Q: What chemical problem does this site pose for a binder? The target is the LTXXQ motif family protein from Rhizobiaceae, possibly one domain of it, with this sequence: MMRSLLSPAAQLSRTEDARRQTQKQLQIIERQITRRMTAILPQIARRQSGYRRGKAPDGRTLLERYRANLAGITAERQPEVDALSRRLARQEAAIAALRDRLSLSEAYPHTNREG
The binder is a 67-residue minibinder, and its starting sequence is: MSIIERIVKKFLTMIKESIRNRLRFVPIDGGNEKSARESRRSIIKSSLDFYLKLLEKFLKVYEKISS

A: The target offers a greasy patch with charges around it. Target residues L41, L62, L63, Y66 and L70 want nonpolar or aromatic partners, while target E30, R60, R67, R86, E92 and D100 reward the right charge and penalize the wrong one. The starting binder answers with two helices. On helix 1, F11 packs on target L63 and Y66, F25 packs near target D82, S85 and R86, and R22 forms a salt bridge with target E30. On helix 2, L54 and F58 cover much of the greasy patch. Every structure here, and every gain, loss or unchanged result, is a computed estimate rather than a measurement, so whether any of these designs really binds is unknown.

Q: The first step edits R22L + F25N + F58I. R22 and F25 are on the binder's helix 1, F58 on helix 2. What happens?

A: A large predicted loss, so the template stays as it is. Before the edits, R22 pairs with target E30, F25 packs on target D82, S85 and R86, and F58 packs on target L41, L62, L63 and Y66. Afterwards the model finds no placement it can trust, so there are no new contacts to read. The edits remove one charge and two aromatic rings, which plausibly hurts, but the step cannot say which matters most.

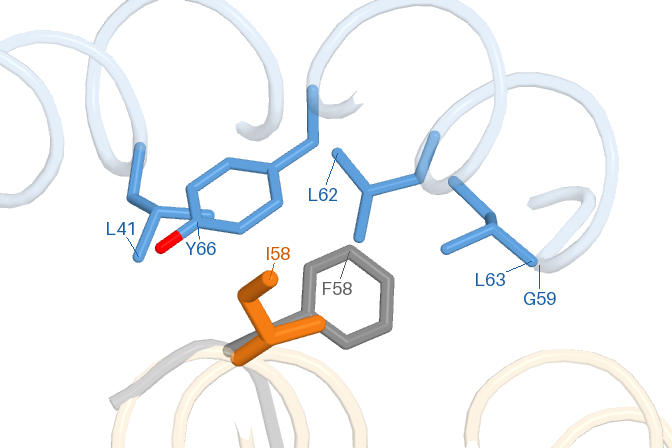
Close-up of F58I, the variant laid onto the earlier design's pose, with the old side chain gray, the new one orange and target residues L41, G59, L62, L63 and Y66 blue. Only one of the repeated predictions is pictured each time, with dashes for its possible hydrogen bonds; the description keeps to bonds found in a majority of the models.

Q: The next step edits I7E + F50M + Y62A: one position on helix 1 and two on helix 2. How does the design fare?

A: It is expected to bind about as well as the template, which is kept. I7 packs on target L63; E7 still does, and adds contact with target R60 and E64 and a salt bridge with target R67. M50 keeps target E30 but loses I33, and A62 gives up Y62's packing on target G59, leaving only a faint touch on L62. An acid facing an arginine is sensible chemistry, and it may offset what the smaller or less aromatic side chains lose. That is an inference about the set, not about any one edit.

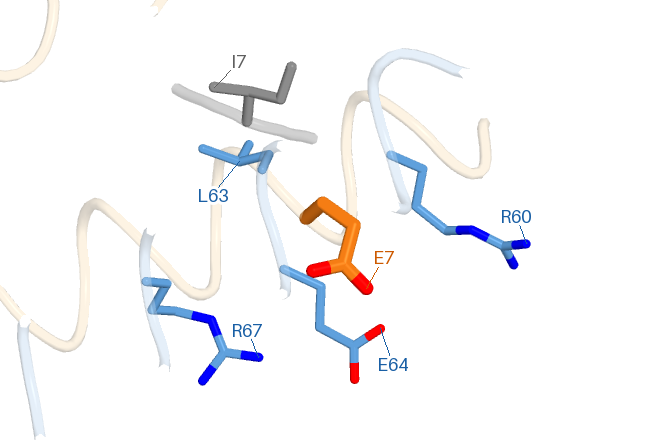
Close-up of I7E, the old binder laid onto the new pose, with target residues R60, L63, E64 and R67.

Q: Now a single edit, S46E, on helix 2. Does an acid suit that position?

A: The prediction shows no real change, and the template stays. S46 hydrogen-bonds to target E30. E46 loses that bond and sits near the same residue, acid beside acid. Like charges should repel, yet the predicted cost is negligible, perhaps because the serine's bond was worth little.

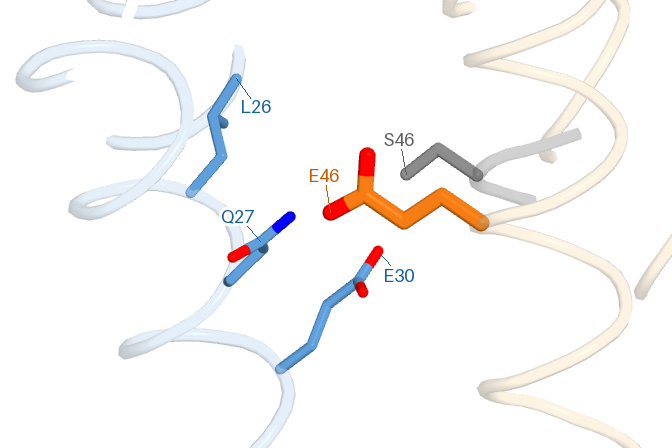
Close-up of S46E with target residues L26, Q27 and E30.

Q: S35E is also a lone edit, at the start of helix 2. What does it do?

A: The design is expected to be a weaker binder, and the edit is dropped. S35 makes only slight contact with target E92, A93 and A96. E35 packs on target A96 and gains a salt bridge with target R99, so the listed contacts look better while the prediction gets worse. They don't explain the result. Acidic E92 close by is one possible reason a negative charge is unwelcome.

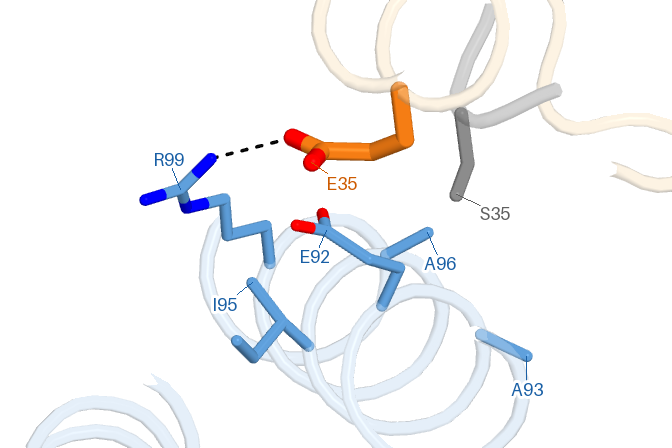
Close-up of S35E with target residues E92, A93, I95, A96 and R99.

Q: The following step edits R22Y on helix 1 + L54Q in the middle of helix 2. What is the outcome?

A: A large predicted loss; the template is unchanged. In the template, R22 holds its salt bridge with target E30, and L54 packs on target T34, M37 and L70, while its backbone hydrogen-bonds to target Y66. With both edits, no dependable pose emerges. Tyrosine cannot supply arginine's positive charge, and glutamine is more polar than leucine, so either edit could be at fault.

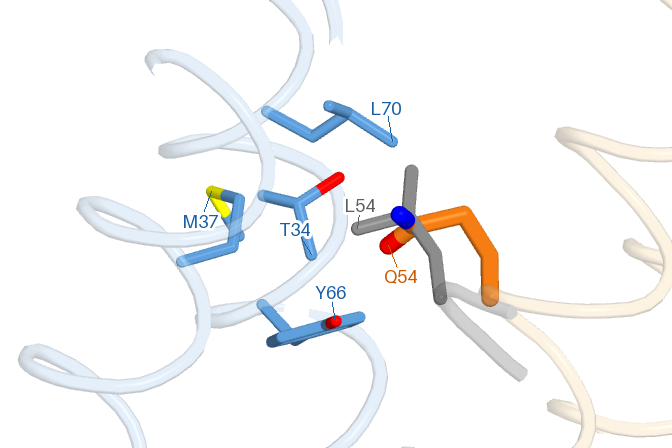
Close-up of L54Q, the variant laid onto the earlier design's pose, with target residues T34, M37, Y66 and L70.

Q: Position 54 changes again in N32L + Y51S + L54H, where N32 lies in the loop and the other two on helix 2. Is this set any different?

A: It is a predicted loss, though not as severe, and none of the three edits is kept. L32 still packs on target A96 but loses N32's hydrogen bond to target D100. S51 has no lasting contact where Y51 packed on target L70. H54 looks busy: it packs on target T34, M37, Y66 and L70 and hydrogen-bonds to T34 and Y66. Those additions don't rescue the set, and the lost tyrosine ring may be part of the reason.

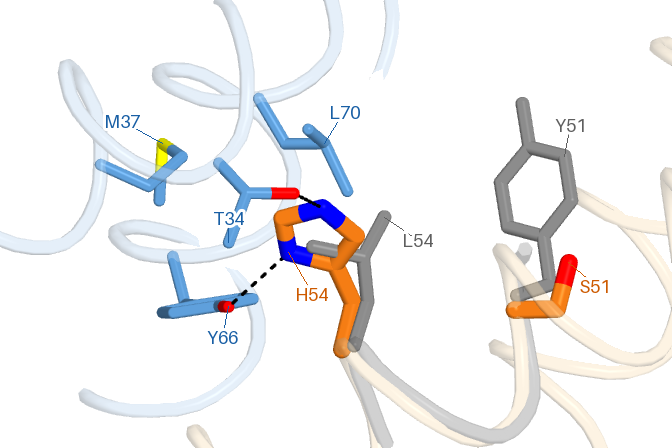
Close-up of L54H and Y51S with target residues T34, M37, Y66 and L70.

Q: S42R puts a long, positive side chain on helix 2, with nothing else edited. What does it do?

A: The binder is expected to be stronger, and R42 joins the template. S42 has no steady contact with the target. R42 packs on target L88 and E92 and forms a salt bridge with E92. It also lies near target R19, a like charge, and L54's backbone bond to target Y66 disappears. The likeliest reason for the gain is the simplest: a positive charge now meets a negative one where the binder had been idle.

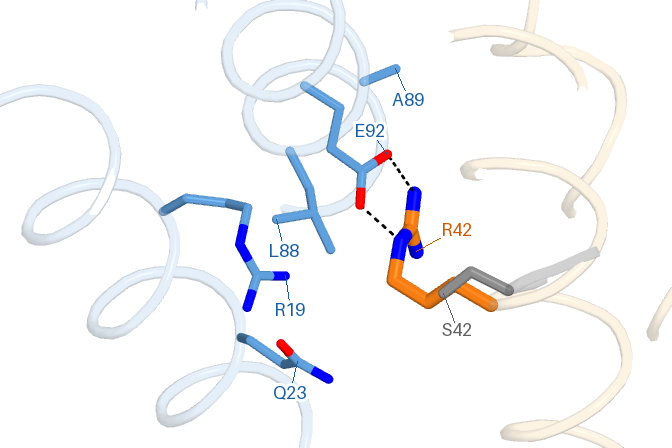
Close-up of S42R with target residues R19, Q23, L88, A89 and E92.

Q: With R42 in place, L54V trims one greasy side chain to a shorter one. Does the size matter?

A: It appears to: this is a predicted loss, and L54 stays. L54 packs on target T34, M37 and L70. V54 keeps L70 and adds Y66, along with a backbone hydrogen bond to Y66, but no longer reaches T34 or M37. The shorter side chain probably covers too little of the target here.

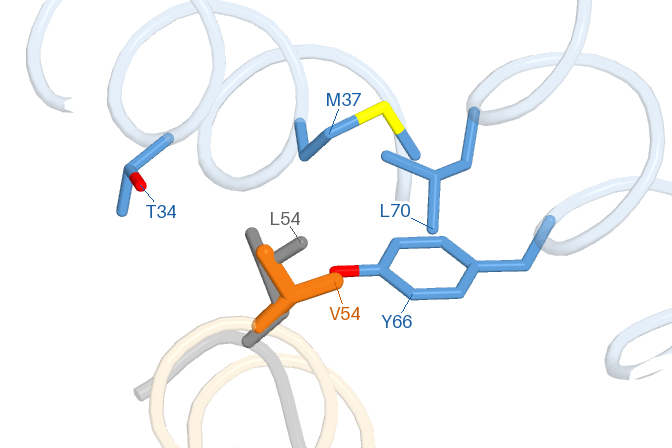
Close-up of L54V with target residues T34, M37, Y66 and L70.

Q: Then come F25Q + L54S + F58I, one edit on helix 1 and two on helix 2. What is predicted?

A: A much weaker binder, so the template holds. F25's packing on target D82, S85 and R86, L54's on T34, M37 and L70, and F58's on L41, L62, L63 and Y66 are all put at risk together, and the model gives no reliable pose to replace them. Swapping three large nonpolar side chains for smaller or more polar ones is a reasonable suspect, but no single edit can be blamed.

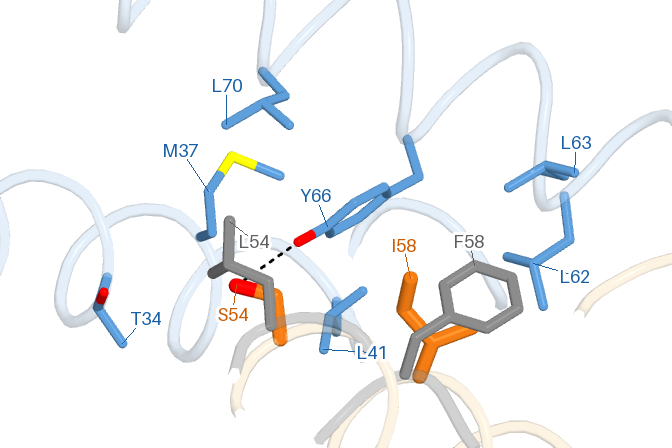
Close-up of F58I and L54S with target residues T34, M37, L41, L62, L63, Y66 and L70.

Q: L54Q returns, this time with V61L, further along helix 2. How does the pair do?

A: It brings a predicted gain, and both edits enter the template. Q54 gives up packing on target M37 but hydrogen-bonds to target T34, packs on Y66 and L70, and regains the backbone bond to Y66. L61 packs on target L62 where V61 packed on L41. Nearby, F50 now reaches target L70. Glutamine can hydrogen-bond while still covering greasy neighbors, which may help, though V61L shares the credit. L54Q also appeared in the failed pair with R22Y, so that failure need not have come from the glutamine.

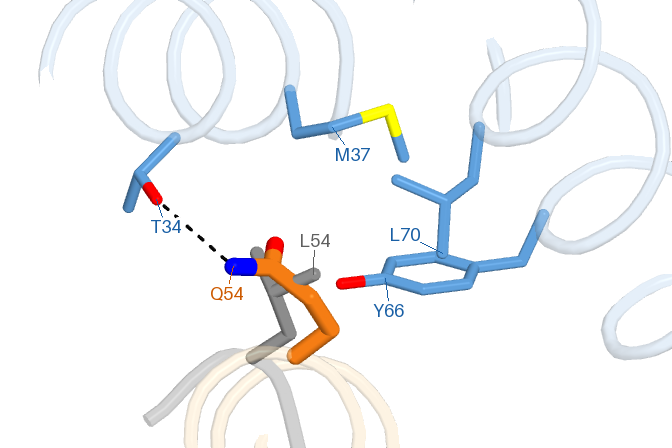
Close-up of L54Q with target residues T34, M37, Y66 and L70.

Q: The next step edits V26L in the loop + Q54K on helix 2. Can a lysine replace the new glutamine?

A: Not in this pairing: the predicted loss is large, and Q54 remains. V26 only grazes target A89, whereas Q54 bonds to target T34 and packs on Y66 and L70. With both edits the model no longer commits to a pose. A full positive charge beside greasy L70 is a plausible problem, but V26L was not tested separately.

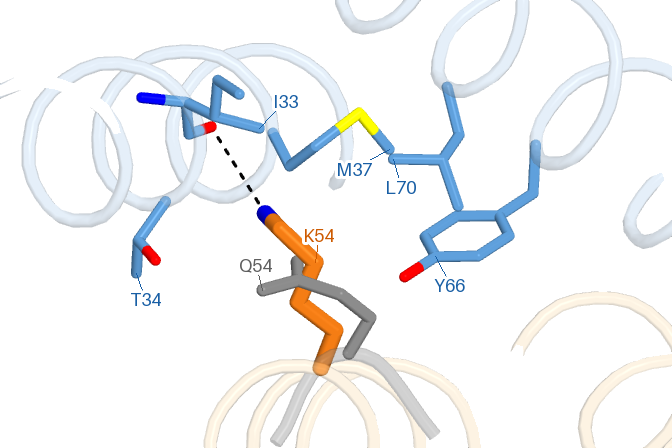
Close-up of Q54K with target residues I33, T34, M37, Y66 and L70.

Q: I15A + S46E + K57I come next, the first on helix 1 and the others on helix 2. What changes?

A: The trio is expected to make a stronger binder, and all three edits are carried forward. Position 15 has no steady target contact before or after. S46 hydrogen-bonds to target E30; E46 bonds to target Q23 instead. K57 packs on target T34 and bonds to T38, while I57 packs on L41 and Y66. Exchanging a charged side chain for a nonpolar one beside those two residues is good chemistry, and S46E alone made no real difference earlier. Still, this step does not isolate K57I.

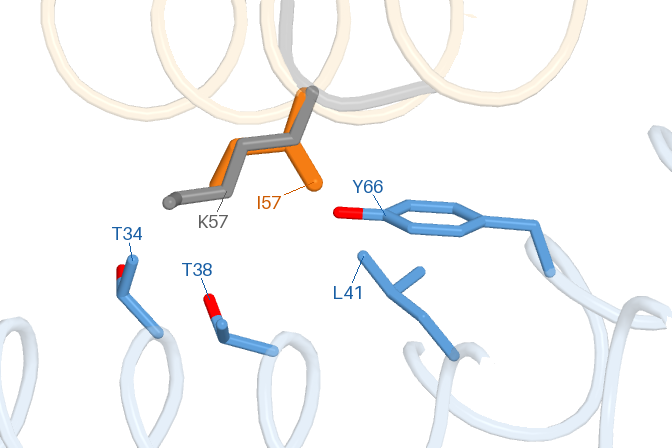
Close-up of K57I with target residues T34, T38, L41 and Y66.

Q: Q54Y + I57K + Y62F, all on helix 2, follow. One of them puts the lysine back at 57. What is the effect?

A: A large predicted loss, and the template is untouched. Y54 makes plenty of contacts, packing on target T34, M37, Y66 and L70 with hydrogen bonds to T34 and Y66. K57, however, only brushes target T34 and Y66, and F62 has just a light touch on G59 and L62. Elsewhere, R22 loses its salt bridge with target E30, N32 its bond to D100, and F50 its packing on L70. The bulkier tyrosine may disturb the fit, but the edits came together.

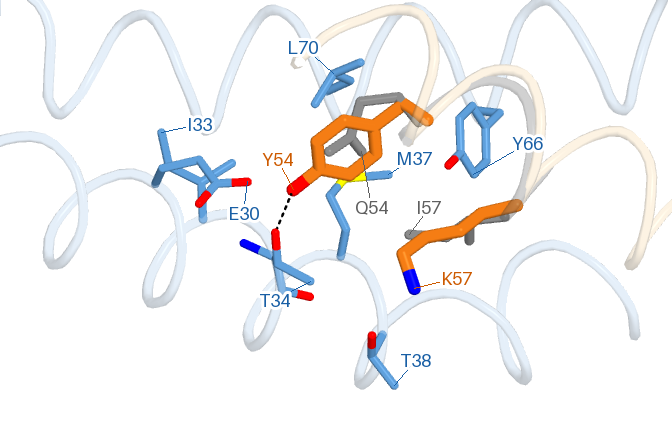
Close-up of Q54Y and I57K with target residues E30, I33, T34, M37, T38, Y66 and L70.

Q: What about N32V in the loop, with F50L + F58Y on helix 2?

A: The design is expected to be far weaker, so nothing is kept. N32 packs on target A96 and bonds to D100, F50 packs on E30, I33 and L70, and F58 packs on L62, L63 and Y66. No believable pose replaces these contacts. F50L removes a ring and F58Y adds a polar group in a greasy setting; either might hurt, and the step cannot separate them.

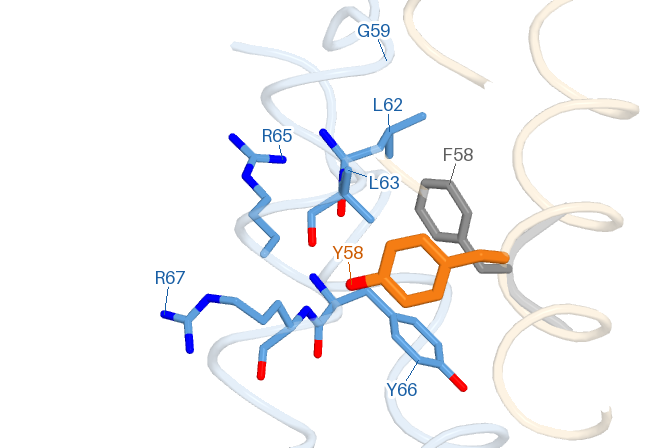
Close-up of F58Y, the variant laid onto the earlier design's pose, with target residues G59, L62, L63, R65, Y66 and R67.

Q: M14F is a single edit on helix 1. Does an aromatic ring improve on methionine?

A: No, it is a predicted loss, and M14 stays. M14 packs on target R67 and L70, while F14 keeps only R67. I3 also loses its packing on target G59. The rigid ring probably fits this spot less well than methionine's flexible chain.

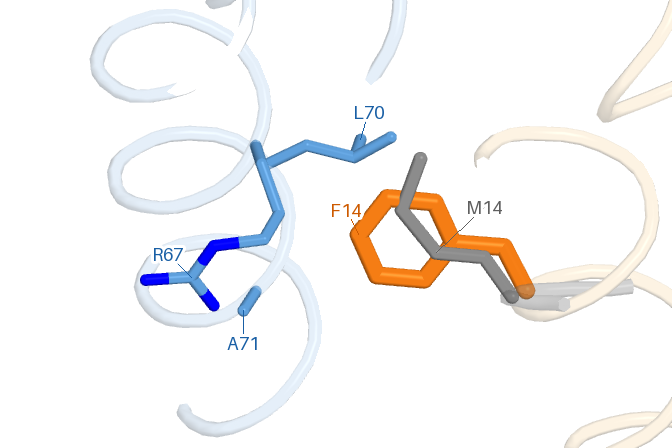
Close-up of M14F with target residues R67, L70 and A71.

Q: K10S, also on helix 1, removes a positive charge. Is it missed?

A: Hardly: the predicted binding is about level, and the template keeps K10. K10 packs on target L63 and R67, and S10 still packs on L63. Losing contact with R67 may cost little because lysine and arginine carry the same charge.

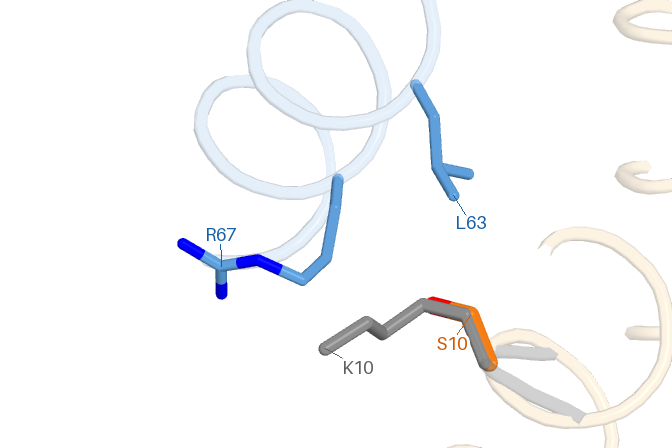
Close-up of K10S with target residues L63 and R67.

Q: N32L now stands alone in the loop. What does it show?

A: No meaningful change is predicted, and N32 is retained. N32 packs on target A96 and hydrogen-bonds to D100; L32 has only a faint contact with D100. The contacts would suggest a loss, so they don't explain the result, though a bond at the edge of the interface may simply contribute little.

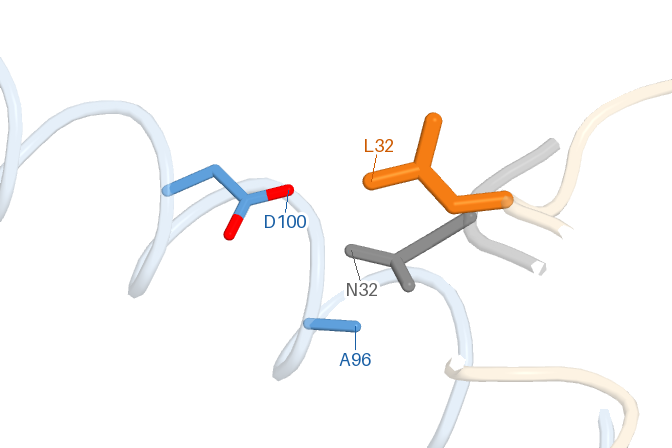
Close-up of N32L with target residues A96 and D100.

Q: F11W on helix 1 + S35F + L61A on helix 2 make up the next step. How do they fare?

A: They give a predicted loss, and the template stands. W11 keeps F11's packing on target L63 and Y66 and adds R67 and L70. F35 packs on target E92 and A93 but loses the hydrogen bond that S35's side chain makes to the backbone of E92. A61 packs on target L41, where L61 had light contact with several residues. Meanwhile R22 loses its salt bridge with target E30 and I3 its packing on G59. The wider contact at 11 does not make up for the rest, and no one edit can be singled out.

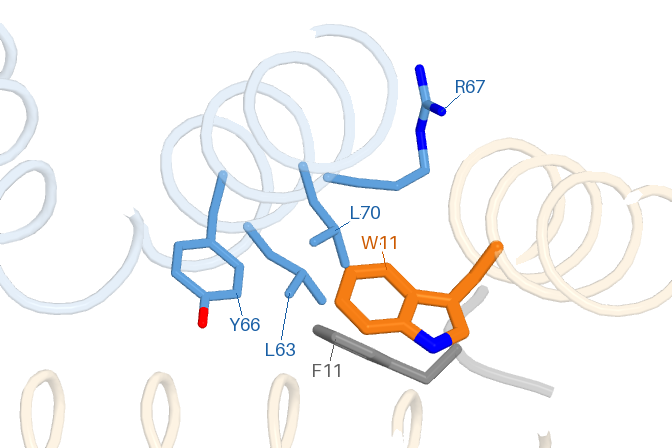
Close-up of F11W with target residues L63, Y66, R67 and L70.

Q: Which design is the overall best, and how does it compare with the start?

A: It is the template carrying S42R, L54Q, V61L, I15A, S46E and K57I, and it is a large predicted gain over the starting binder. Its sequence is: MSIIERIVKKFLTMAKESIRNRLRFVPIDGGNEKSARESRRRIIKESLDFYLKQLEIFLKLYEKISS

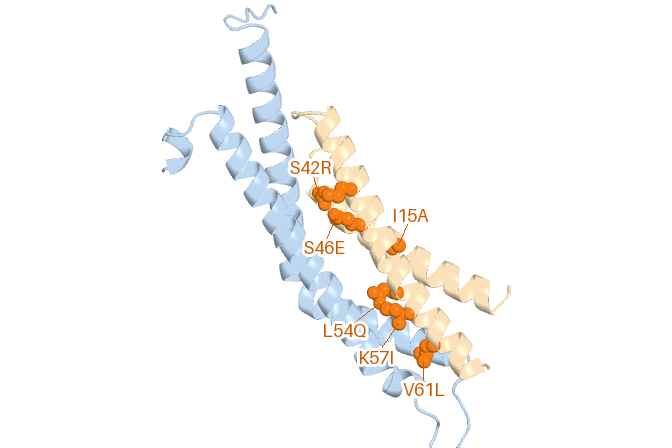
The whole final complex, with the target pale blue, the binder pale orange and the side chains that differ from the start shown as orange spheres.

Q: So what does this target want from a binder?

A: The predictions favor nonpolar cover over the target's greasy patch, with charges matched at its edge. F11, F50 and F58 supply aromatic packing around target L63, Y66 and L70. Every step that altered F58 was a large predicted loss, always in company, so keeping it is prudent rather than proven. The same caution applies to F25 near target R86 and to R22, whose positive charge suits target E30.

The clearest single lesson is at 42, where arginine pairs with target E92. Position 54 favors a mid-sized side chain that can both pack and hydrogen-bond: glutamine did well alongside V61L, valine alone was worse, and serine, lysine, histidine and tyrosine all appeared in losing sets. Position 57 seems to prefer a nonpolar side chain facing target L41 and Y66, though isoleucine was never tested alone.

Two positions call for restraint. Methionine is favored over phenylalanine at 14, and a small serine over glutamate at 35. Others look forgiving: 10 accepts serine, 32 accepts leucine, and 46 accepted glutamate without real change when tested alone. What to avoid, then, is shortening or adding charge to the side chains that cover the greasy patch, and trusting a longer list of contacts as proof of a better binder, since several variants gained contacts and were still predicted to be weaker.